# Mutating a minibinder against an MmcQ/YjbR family protein

The target is an MmcQ/YjbR family DNA-binding protein from Acidobacteriota.

Target sequence: MNIEQLRKYCLSFQGATEDIKWGADLCFSVGAKMFCVTGADGGGGMSFKCTPQKFDELIERQGIDPAAYVGRYKWVHISNQKAVTPKELKDLIAESYRLVFDKLPPNVKKSIS

Starting binder: SNFFKKMKKLLEKLPKKGGKNSHLSTPMQMFIDEVKDDPDADEDEAMDEFMKMMEEFLKMMKDEQ

Predicted starting complex, target first:
Amino acid sequence: MNIEQLRKYCLSFQGATEDIKWGADLCFSVGAKMFCVTGADGGGGMSFKCTPQKFDELIERQGIDPAAYVGRYKWVHISNQKAVTPKELKDLIAESYRLVFDKLPPNVKKSIS
Amino acid sequence: SNFFKKMKKLLEKLPKKGGKNSHLSTPMQMFIDEVKDDPDADEDEAMDEFMKMMEEFLKMMKDEQ
Repeated sequence: MNIEQLRKYCLSFQGATEDIKWGADLCFSVGAKMFCVTGADGGGGMSFKCTPQKFDELIERQGIDPAAYVGRYKWVHISNQKAVTPKELKDLIAESYRLVFDKLPPNVKKSIS
Repeated sequence: SNFFKKMKKLLEKLPKKGGKNSHLSTPMQMFIDEVKDDPDADEDEAMDEFMKMMEEFLKMMKDEQ
């Protein structure tokens, strides 16, 4: 999944926005909270939030590790997309969006939905 | 509330160098957002962890020079 495909997919979620943060991170957010992050040049891998069960499964794969600093909140970092299929990657990103959306304040959820 | 404002202000004061070190600043913002949503978070422990992240970020910037 190339960076343009990723952008189109992440921005397809309701209320999703993109921003380049701190000079080089392409960040996809809902309600001002990130749900997917990658390098703006397509390098540096990809990070997103998981359910605890999916987190435990994914980090056993080569090329997937707990994300720096936020691994205890079940974020993973995928250094090599070959560790997942394109379909699996889309499903994981959709789950990250849902997890982040569900934690938004109720008034923010209403403004998006 | 003062706790999260302090963390955000510290993050905003970090050098905004495009490229090589940006990938560490983003996890620090993710951390702030996650701690804010965690009712069981200990604020003192969270600040200590955030300060370690900042120290690591500053070390990386020094090593690049």

Every structure and effect on binding below is a computed prediction, and none has been measured.

## Mutant 1: H23->R + F31->L

With H23->R + F31->L in the binder, the target is predicted to be engaged better than by the starting sequence. Both mutations are in helix 2. H23 only grazes target D25, and R23 finds no steady partner, while L31 keeps the phenylalanine's contact with target Y73. Nearby, binder L24 picks up target Y69. The smaller leucine may let the helix settle differently, though neither mutation is tested alone. This becomes the parent sequence, the best design so far and the base for further mutations.

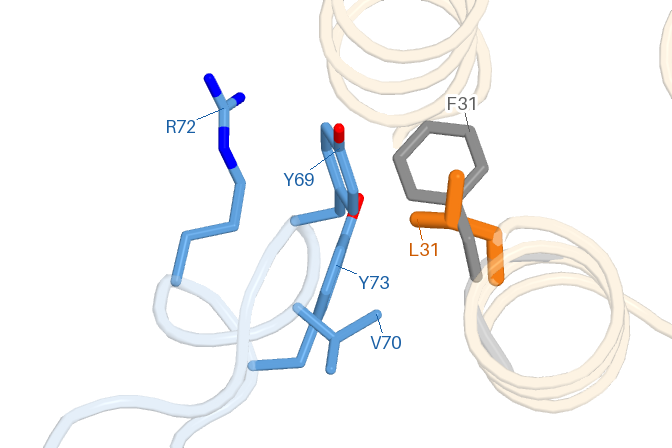
F31->L near target Y69, V70 and Y73, with the old side chain gray, the new one orange and target residues blue. These views use one predicted model apiece and draw its polar contacts as dashes; some don't hold up in repeat predictions, and the text doesn't count them.

## Mutant 2: P27->W + E56->F

P27->W + E56->F is predicted to make the binder hold the target less well. W27 trades proline's contact with target Y69 for target A67, A68, V70 and H77, plus a hydrogen bond to target S47. In helix 3, F56 cannot make the glutamate's hydrogen bond to target Y69 and hardly reaches the ring. Loosening the grip on that tyrosine may outweigh the tryptophan's gains. The parent sequence stays.

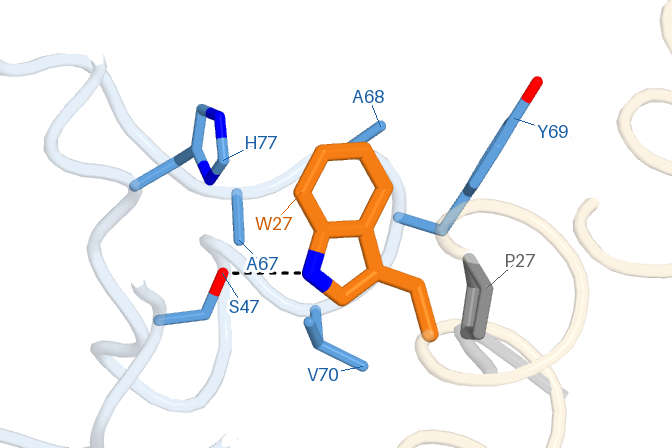
P27->W with target S47, A67, A68, Y69, V70 and H77.

## Mutant 3: E34->H + D37->L

Within the binder, the E34->H + D37->L change sharply decreases predicted affinity. In the parent sequence, E34 on helix 2 forms a salt bridge with target K49, hydrogen-bonds to target W75 and rests against target Y73, while D37 touches target P105. The mutant cannot be placed reliably, so its contacts are unknown. Histidine is shorter than glutamate and has no negative charge to offer the lysine, a plausible cause. Both mutations are dropped.

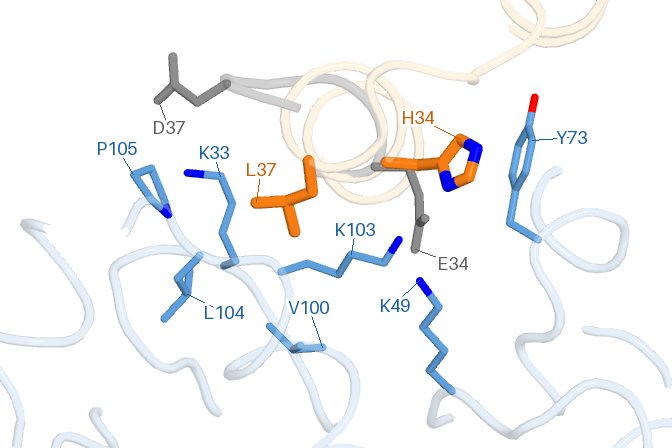
E34->H + D37->L near target K33, K49, Y73 and P105.

## Mutant 4: S25->P + E34->Y

In the S25->P + E34->Y variant, the modelled bond with the target is far weaker than in the parent sequence, and no dependable complex emerges. Tyrosine cannot replace E34's salt bridge to target K49. S25 lies against target W22, and proline, lacking a backbone NH, could distort helix 2 there. Either might be responsible, and neither is kept.

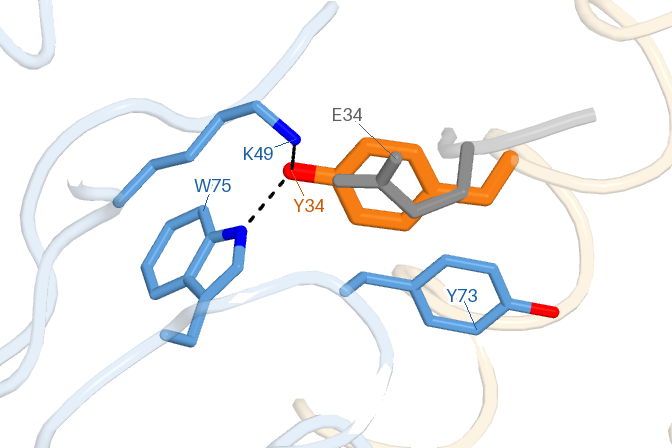
E34->Y with target K49, Y73 and W75.

## Mutant 5: L31->F + D33->T

L31->F + D33->T weakens predicted affinity, and the binder shifts on the target. The restored phenylalanine only brushes target Y69 and V70, whereas leucine lies against target Y73. T33 still touches target K33 but loses the hydrogen bonds that D33 makes with it and with the backbone of target M34. This fits a preference for leucine at 31, although those lost bonds could also explain it. The parent sequence is unchanged.

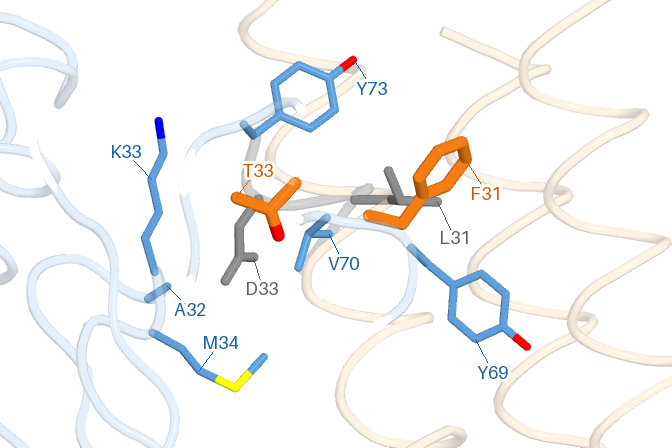
L31->F + D33->T among target K33, M34, Y69, V70 and Y73.

## Mutant 6: L24->E + E49->L

With L24->E + E49->L in place, predicted engagement is far worse than for the parent sequence, and the binder's position is uncertain. L24 normally leans on target Y69, and E49 in helix 3 pairs with target R72. The mutant puts a charge at a hydrophobic contact and removes a salt bridge. Burying a carboxylate against the tyrosine could be costly, but the two effects cannot be separated. The pair is discarded.

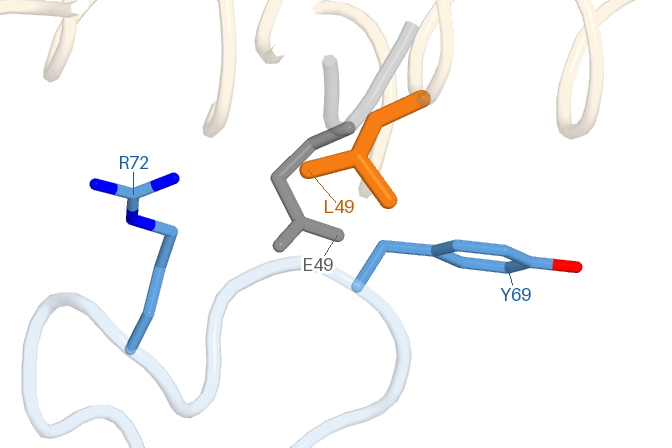
E49->L beside target Y69 and R72.

## Mutant 7: G19->P + P27->L

G19->P + P27->L is predicted to make the binder hold the target better. Neither residue at 19 has a steady contact, and L27 only skims target A68, Y69 and V70, giving up proline's firmer contact with Y69. However, binder R23 now forms a salt bridge with target D25 and reaches target V37. Proline generally suits the start of a helix better than its interior, so moving it may improve the geometry of helix 2. This is the new parent sequence.

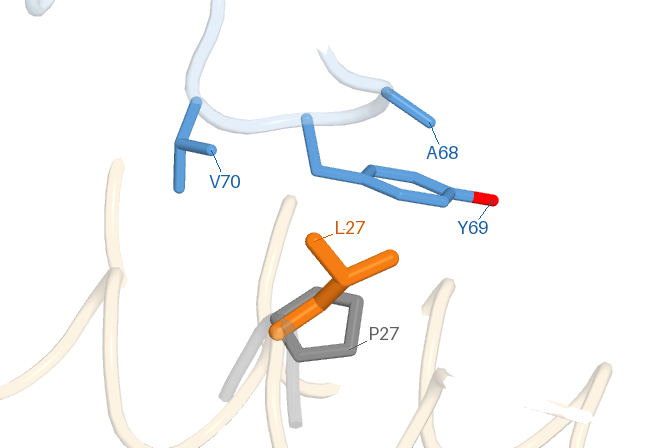
P27->L with target A68, Y69 and V70.

## Mutant 8: L24->I + E49->M

The L24->I + E49->M change leaves the binder's predicted affinity about the same. Both new side chains settle against target Y69, which the old ones only graze. E49 is by now only loosely in touch with target R72, so its charge appears dispensable. The added contacts bring no clear benefit, and the parent sequence stays.

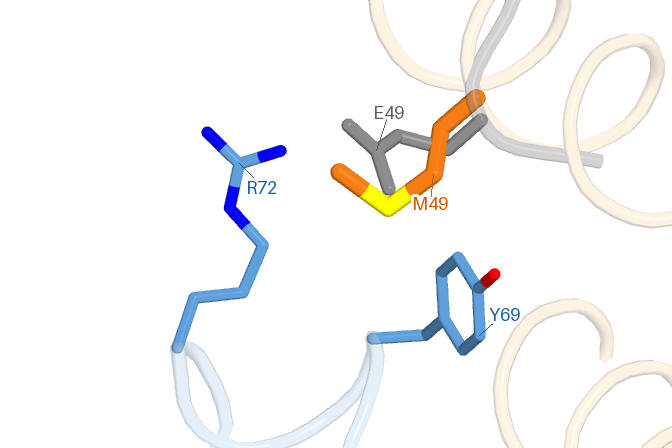
E49->M near target Y69 and R72.

## Mutant 9: E34->R + E45->M

In the E34->R + E45->M variant, the predicted bond is far weaker than in the parent sequence, with no trustworthy binding arrangement. The mutations remove the salt bridges from binder E34 to target K49 and from binder E45 to target R72. Arginine would also bring a positive charge up to the lysine, probably adding repulsion. Neither is carried forward.

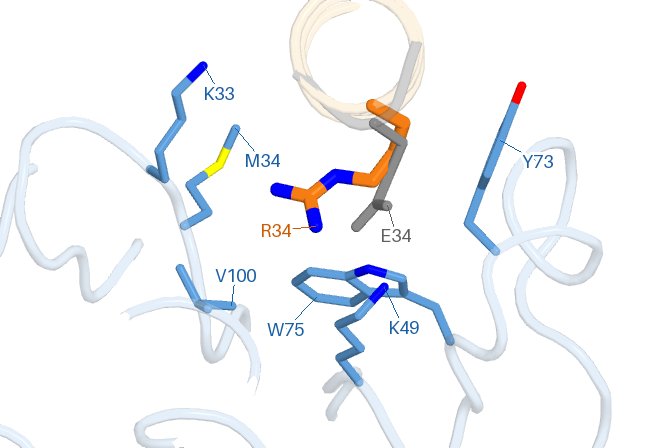
E34->R among target K49, Y73 and W75.

## Mutant 10: L31->T + E34->W

L31->T + E34->W greatly weakens predicted affinity. The small, polar T31 nearly loses leucine's contact with target V70. W34 still meets target Y73, but the salt bridge to target K49 and hydrogen bond to target W75 are gone. A large ring seems a poor substitute for these polar links, though the threonine may contribute. The parent sequence stands.

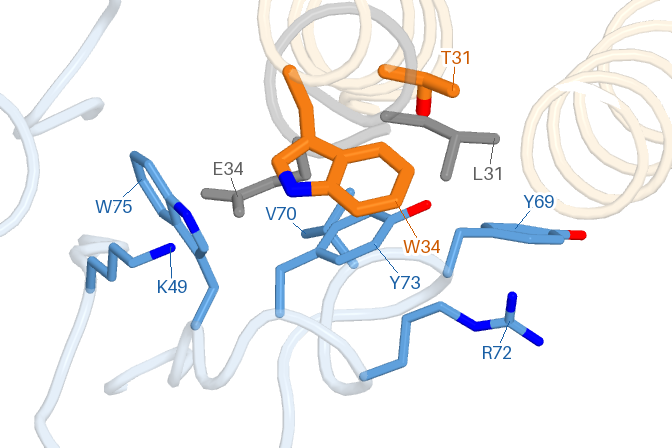
L31->T + E34->W with target K49, V70, Y73 and W75.

## Mutant 11: L27->R + E45->D

With L27->R + E45->D in place, the target is predicted to be engaged about as well as by the parent sequence. Where leucine makes only light contact, R27 hydrogen-bonds to target S47, H77 and the backbone of A68. The shorter D45 preserves the salt bridge to target R72. Binder R23 loses contact with target D25 and V37, perhaps cancelling the gains. The mutations are not adopted.

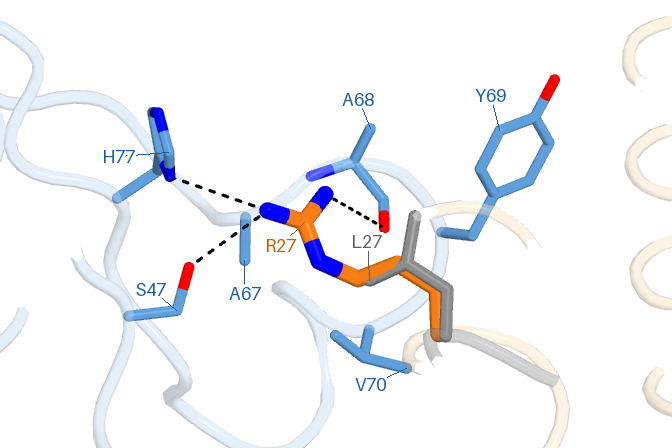
L27->R with target S47, A67, A68 and H77.

## Mutant 12: K17->L + S25->A

K17->L + S25->A makes no clear difference to predicted binding. Loop position 17 stays at the fringe of target W22, and A25 lies against that tryptophan as serine does, suggesting the hydroxyl is unnecessary. Binder K16 and S22 gain contacts with target W22, while binder R23 loses target V37 and T38. The parent sequence is retained.

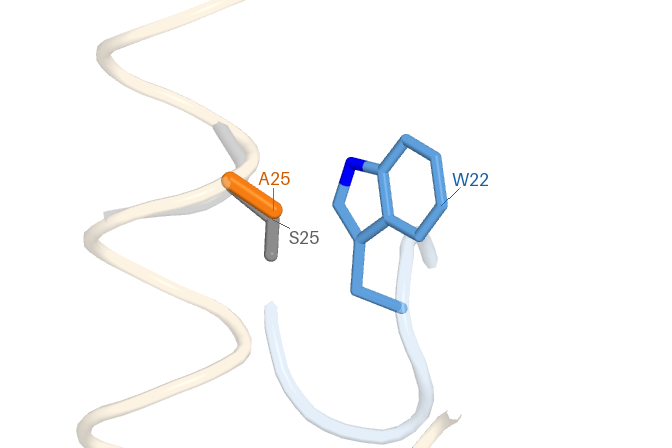
S25->A beside target W22.

## Mutant 13: K17->F + D37->L

Within the binder, the K17->F + D37->L change decreases predicted affinity. F17 remains marginal to target W22. Near the end of helix 2, D37 has a salt bridge with target K33, which L37 exchanges for nonpolar contact with target K33, K103 and L104. An acid probably suits this lysine-flanked spot better, although the phenylalanine could share the blame. Both are dropped.

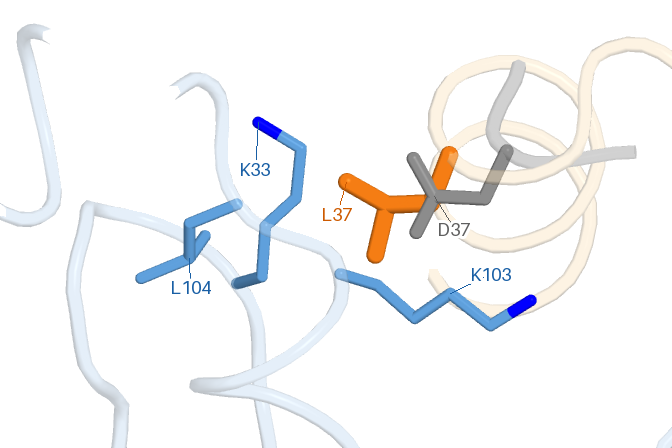
D37->L with target K33, K103 and L104.

## Mutant 14: P15->A + D38->F

In the P15->A + D38->F variant, the modelled bond is far weaker than in the parent sequence. P15 lightly touches target W22 and D38 rests on target Y73, but neither replacement has a steady contact. The binder shifts, and its L11 also leaves target W22. Both mutations are in loops, at opposite ends of helix 2, so they may disturb how it is presented. Neither is kept.

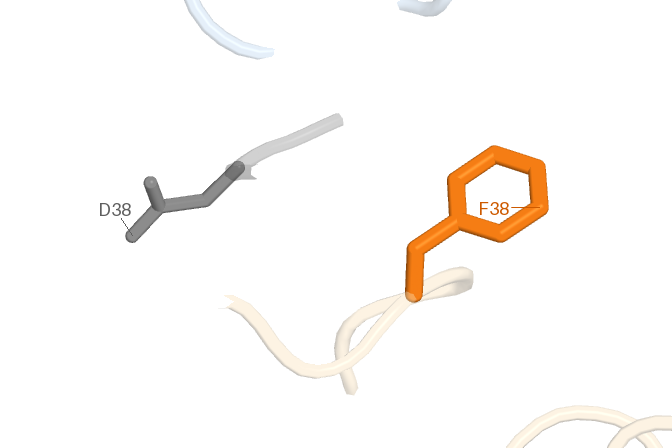
D38->F with the old binder overlaid on the new pose and no target residue close enough to draw.

## Mutant 15: L14->V + A46->G

L14->V + A46->G greatly weakens predicted affinity, and the contacts do little to explain why. Loop position 14 has no steady target partner before or after, and position 46 only grazes target R72 either way. Glycine could destabilize helix 3, or the smaller valine could loosen the binder's own packing. The parent sequence stays.

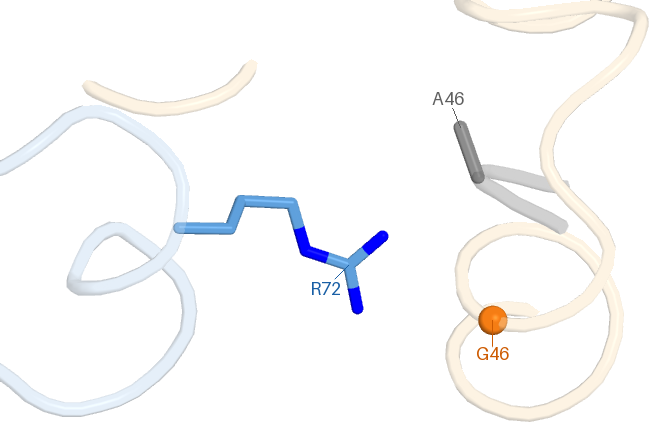
A46->G near target R72, with the old binder overlaid on the new pose.

## Mutant 16: L27->K + E34->A

With L27->K + E34->A in place, predicted engagement is worse than for the parent sequence. K27, much like leucine, only brushes target A68 and V70. A34 retains target Y73 but loses target K49 and W75. The drop is milder than with the bulkier replacements at 34, which suggests that crowding adds to the cost of losing the acid, though the accompanying mutations differ. The pair is discarded.

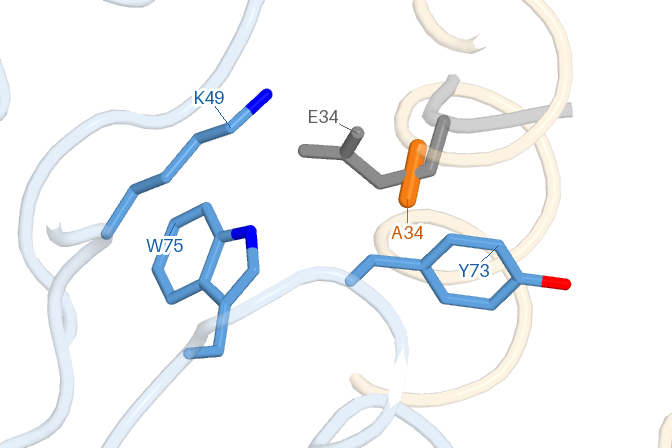
E34->A with target K49, Y73 and W75.

## Mutant 17: M30->I + E49->I

M30->I + E49->I is predicted to make the binder hold the target better. In the middle of helix 2, I30 keeps methionine's contacts with target V70 and W75 while giving up target V37. I49 lies against target Y69 and R72, which glutamate only skims, and binder D38 gains a hydrogen bond to target Y73. Compact hydrophobic side chains may fit these surfaces more snugly, though neither mutation can be credited alone. This becomes the parent sequence.

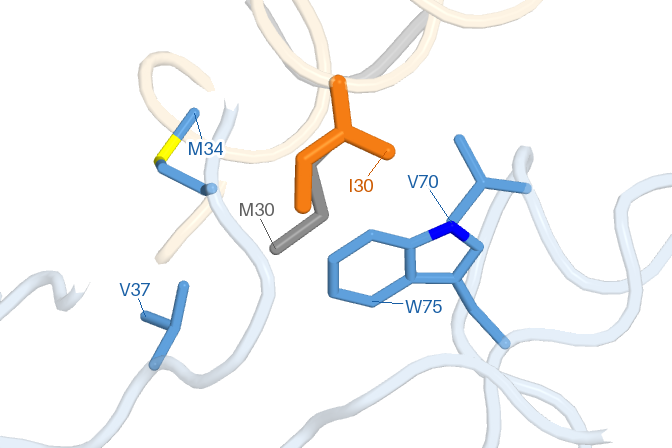
M30->I among target M34, V37, V70 and W75.

## Mutant 18: K16->Y + I30->F

The K16->Y + I30->F change decreases the binder's predicted affinity. In the loop, Y16 makes firmer contact with target W22 and G23 than lysine does. F30 adds target M34, V37 and S47 to isoleucine's partners. Meanwhile binder R23 loses target V37, T38 and G45. The rings may nudge helix 2 out of its best position, but the contacts give no clear cause. The parent sequence stays.

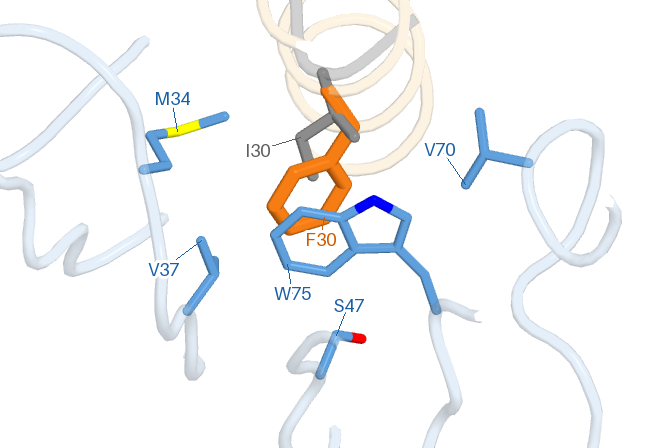
I30->F with target M34, V37, S47, V70 and W75.

## Mutant 19: F3->M + S25->A

In the F3->M + S25->A variant, the predicted bond is stronger than in the parent sequence. Position 3, in helix 1, has no steady target contact with either residue. A25 stays against target W22, and binder K16 and S22 join it there. Similar contacts appear in mutant 12 without a gain, so the benefit may depend on M3, the intervening mutations or the retained K17. Both mutations are kept.

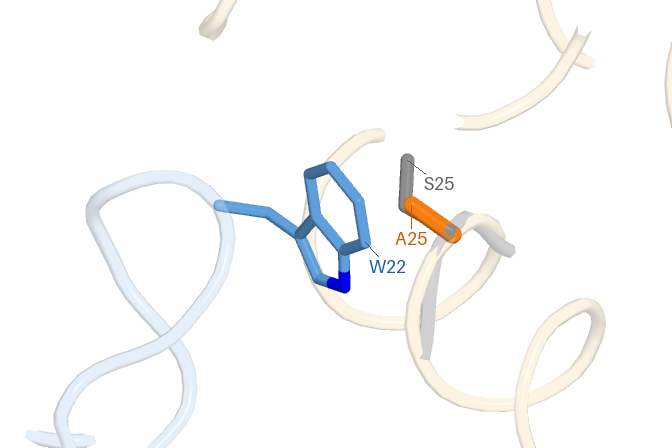
S25->A next to target W22.

## What this target wants from a binder

Mutant 19 is the best design overall, predicted to bind far better than the start, with a confidently modelled interface. It carries F3->M + G19->P + H23->R + S25->A + P27->L + M30->I + F31->L + E49->I.

Final binder: SNMFKKMKKLLEKLPKKGPKNSRLATLMQILIDEVKDDPDADEDEAMDIFMKMMEEFLKMMKDEQ

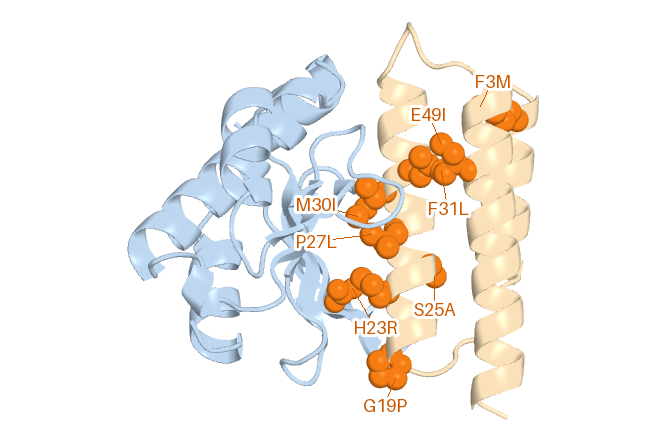
The final complex, with the target pale blue, the binder pale orange and side chains that differ from the start as orange spheres.

The predictions favor an interface carried by helix 2, with a hydrophobic center of medium-sized aliphatic side chains: binder I30 against target V70 and W75, L31 against V70, and L27 against A68. Target Y69 is covered by binder L24, I49 and M53 and hydrogen-bonded by E56. Target W22 accepts a small residue at binder position 25, surrounded by L11, K16 and S22.

Around that center, they favor complementary charges. The strongest case is binder E34, linked to target K49 and W75, since every mutant replacing it fares worse. Binder D37 pairs with target K33, an acid at 45 with target R72, and R23 with target D25, while binder D38 hydrogen-bonds to target Y73.

The predictions argue against removing the acids at binder positions 34, 37 and 38, putting aromatic rings at 27, 30 or 31, and introducing an acid at 24, proline at 25 or glycine at 46. Because the mutations come in pairs, each of these warnings is an inference.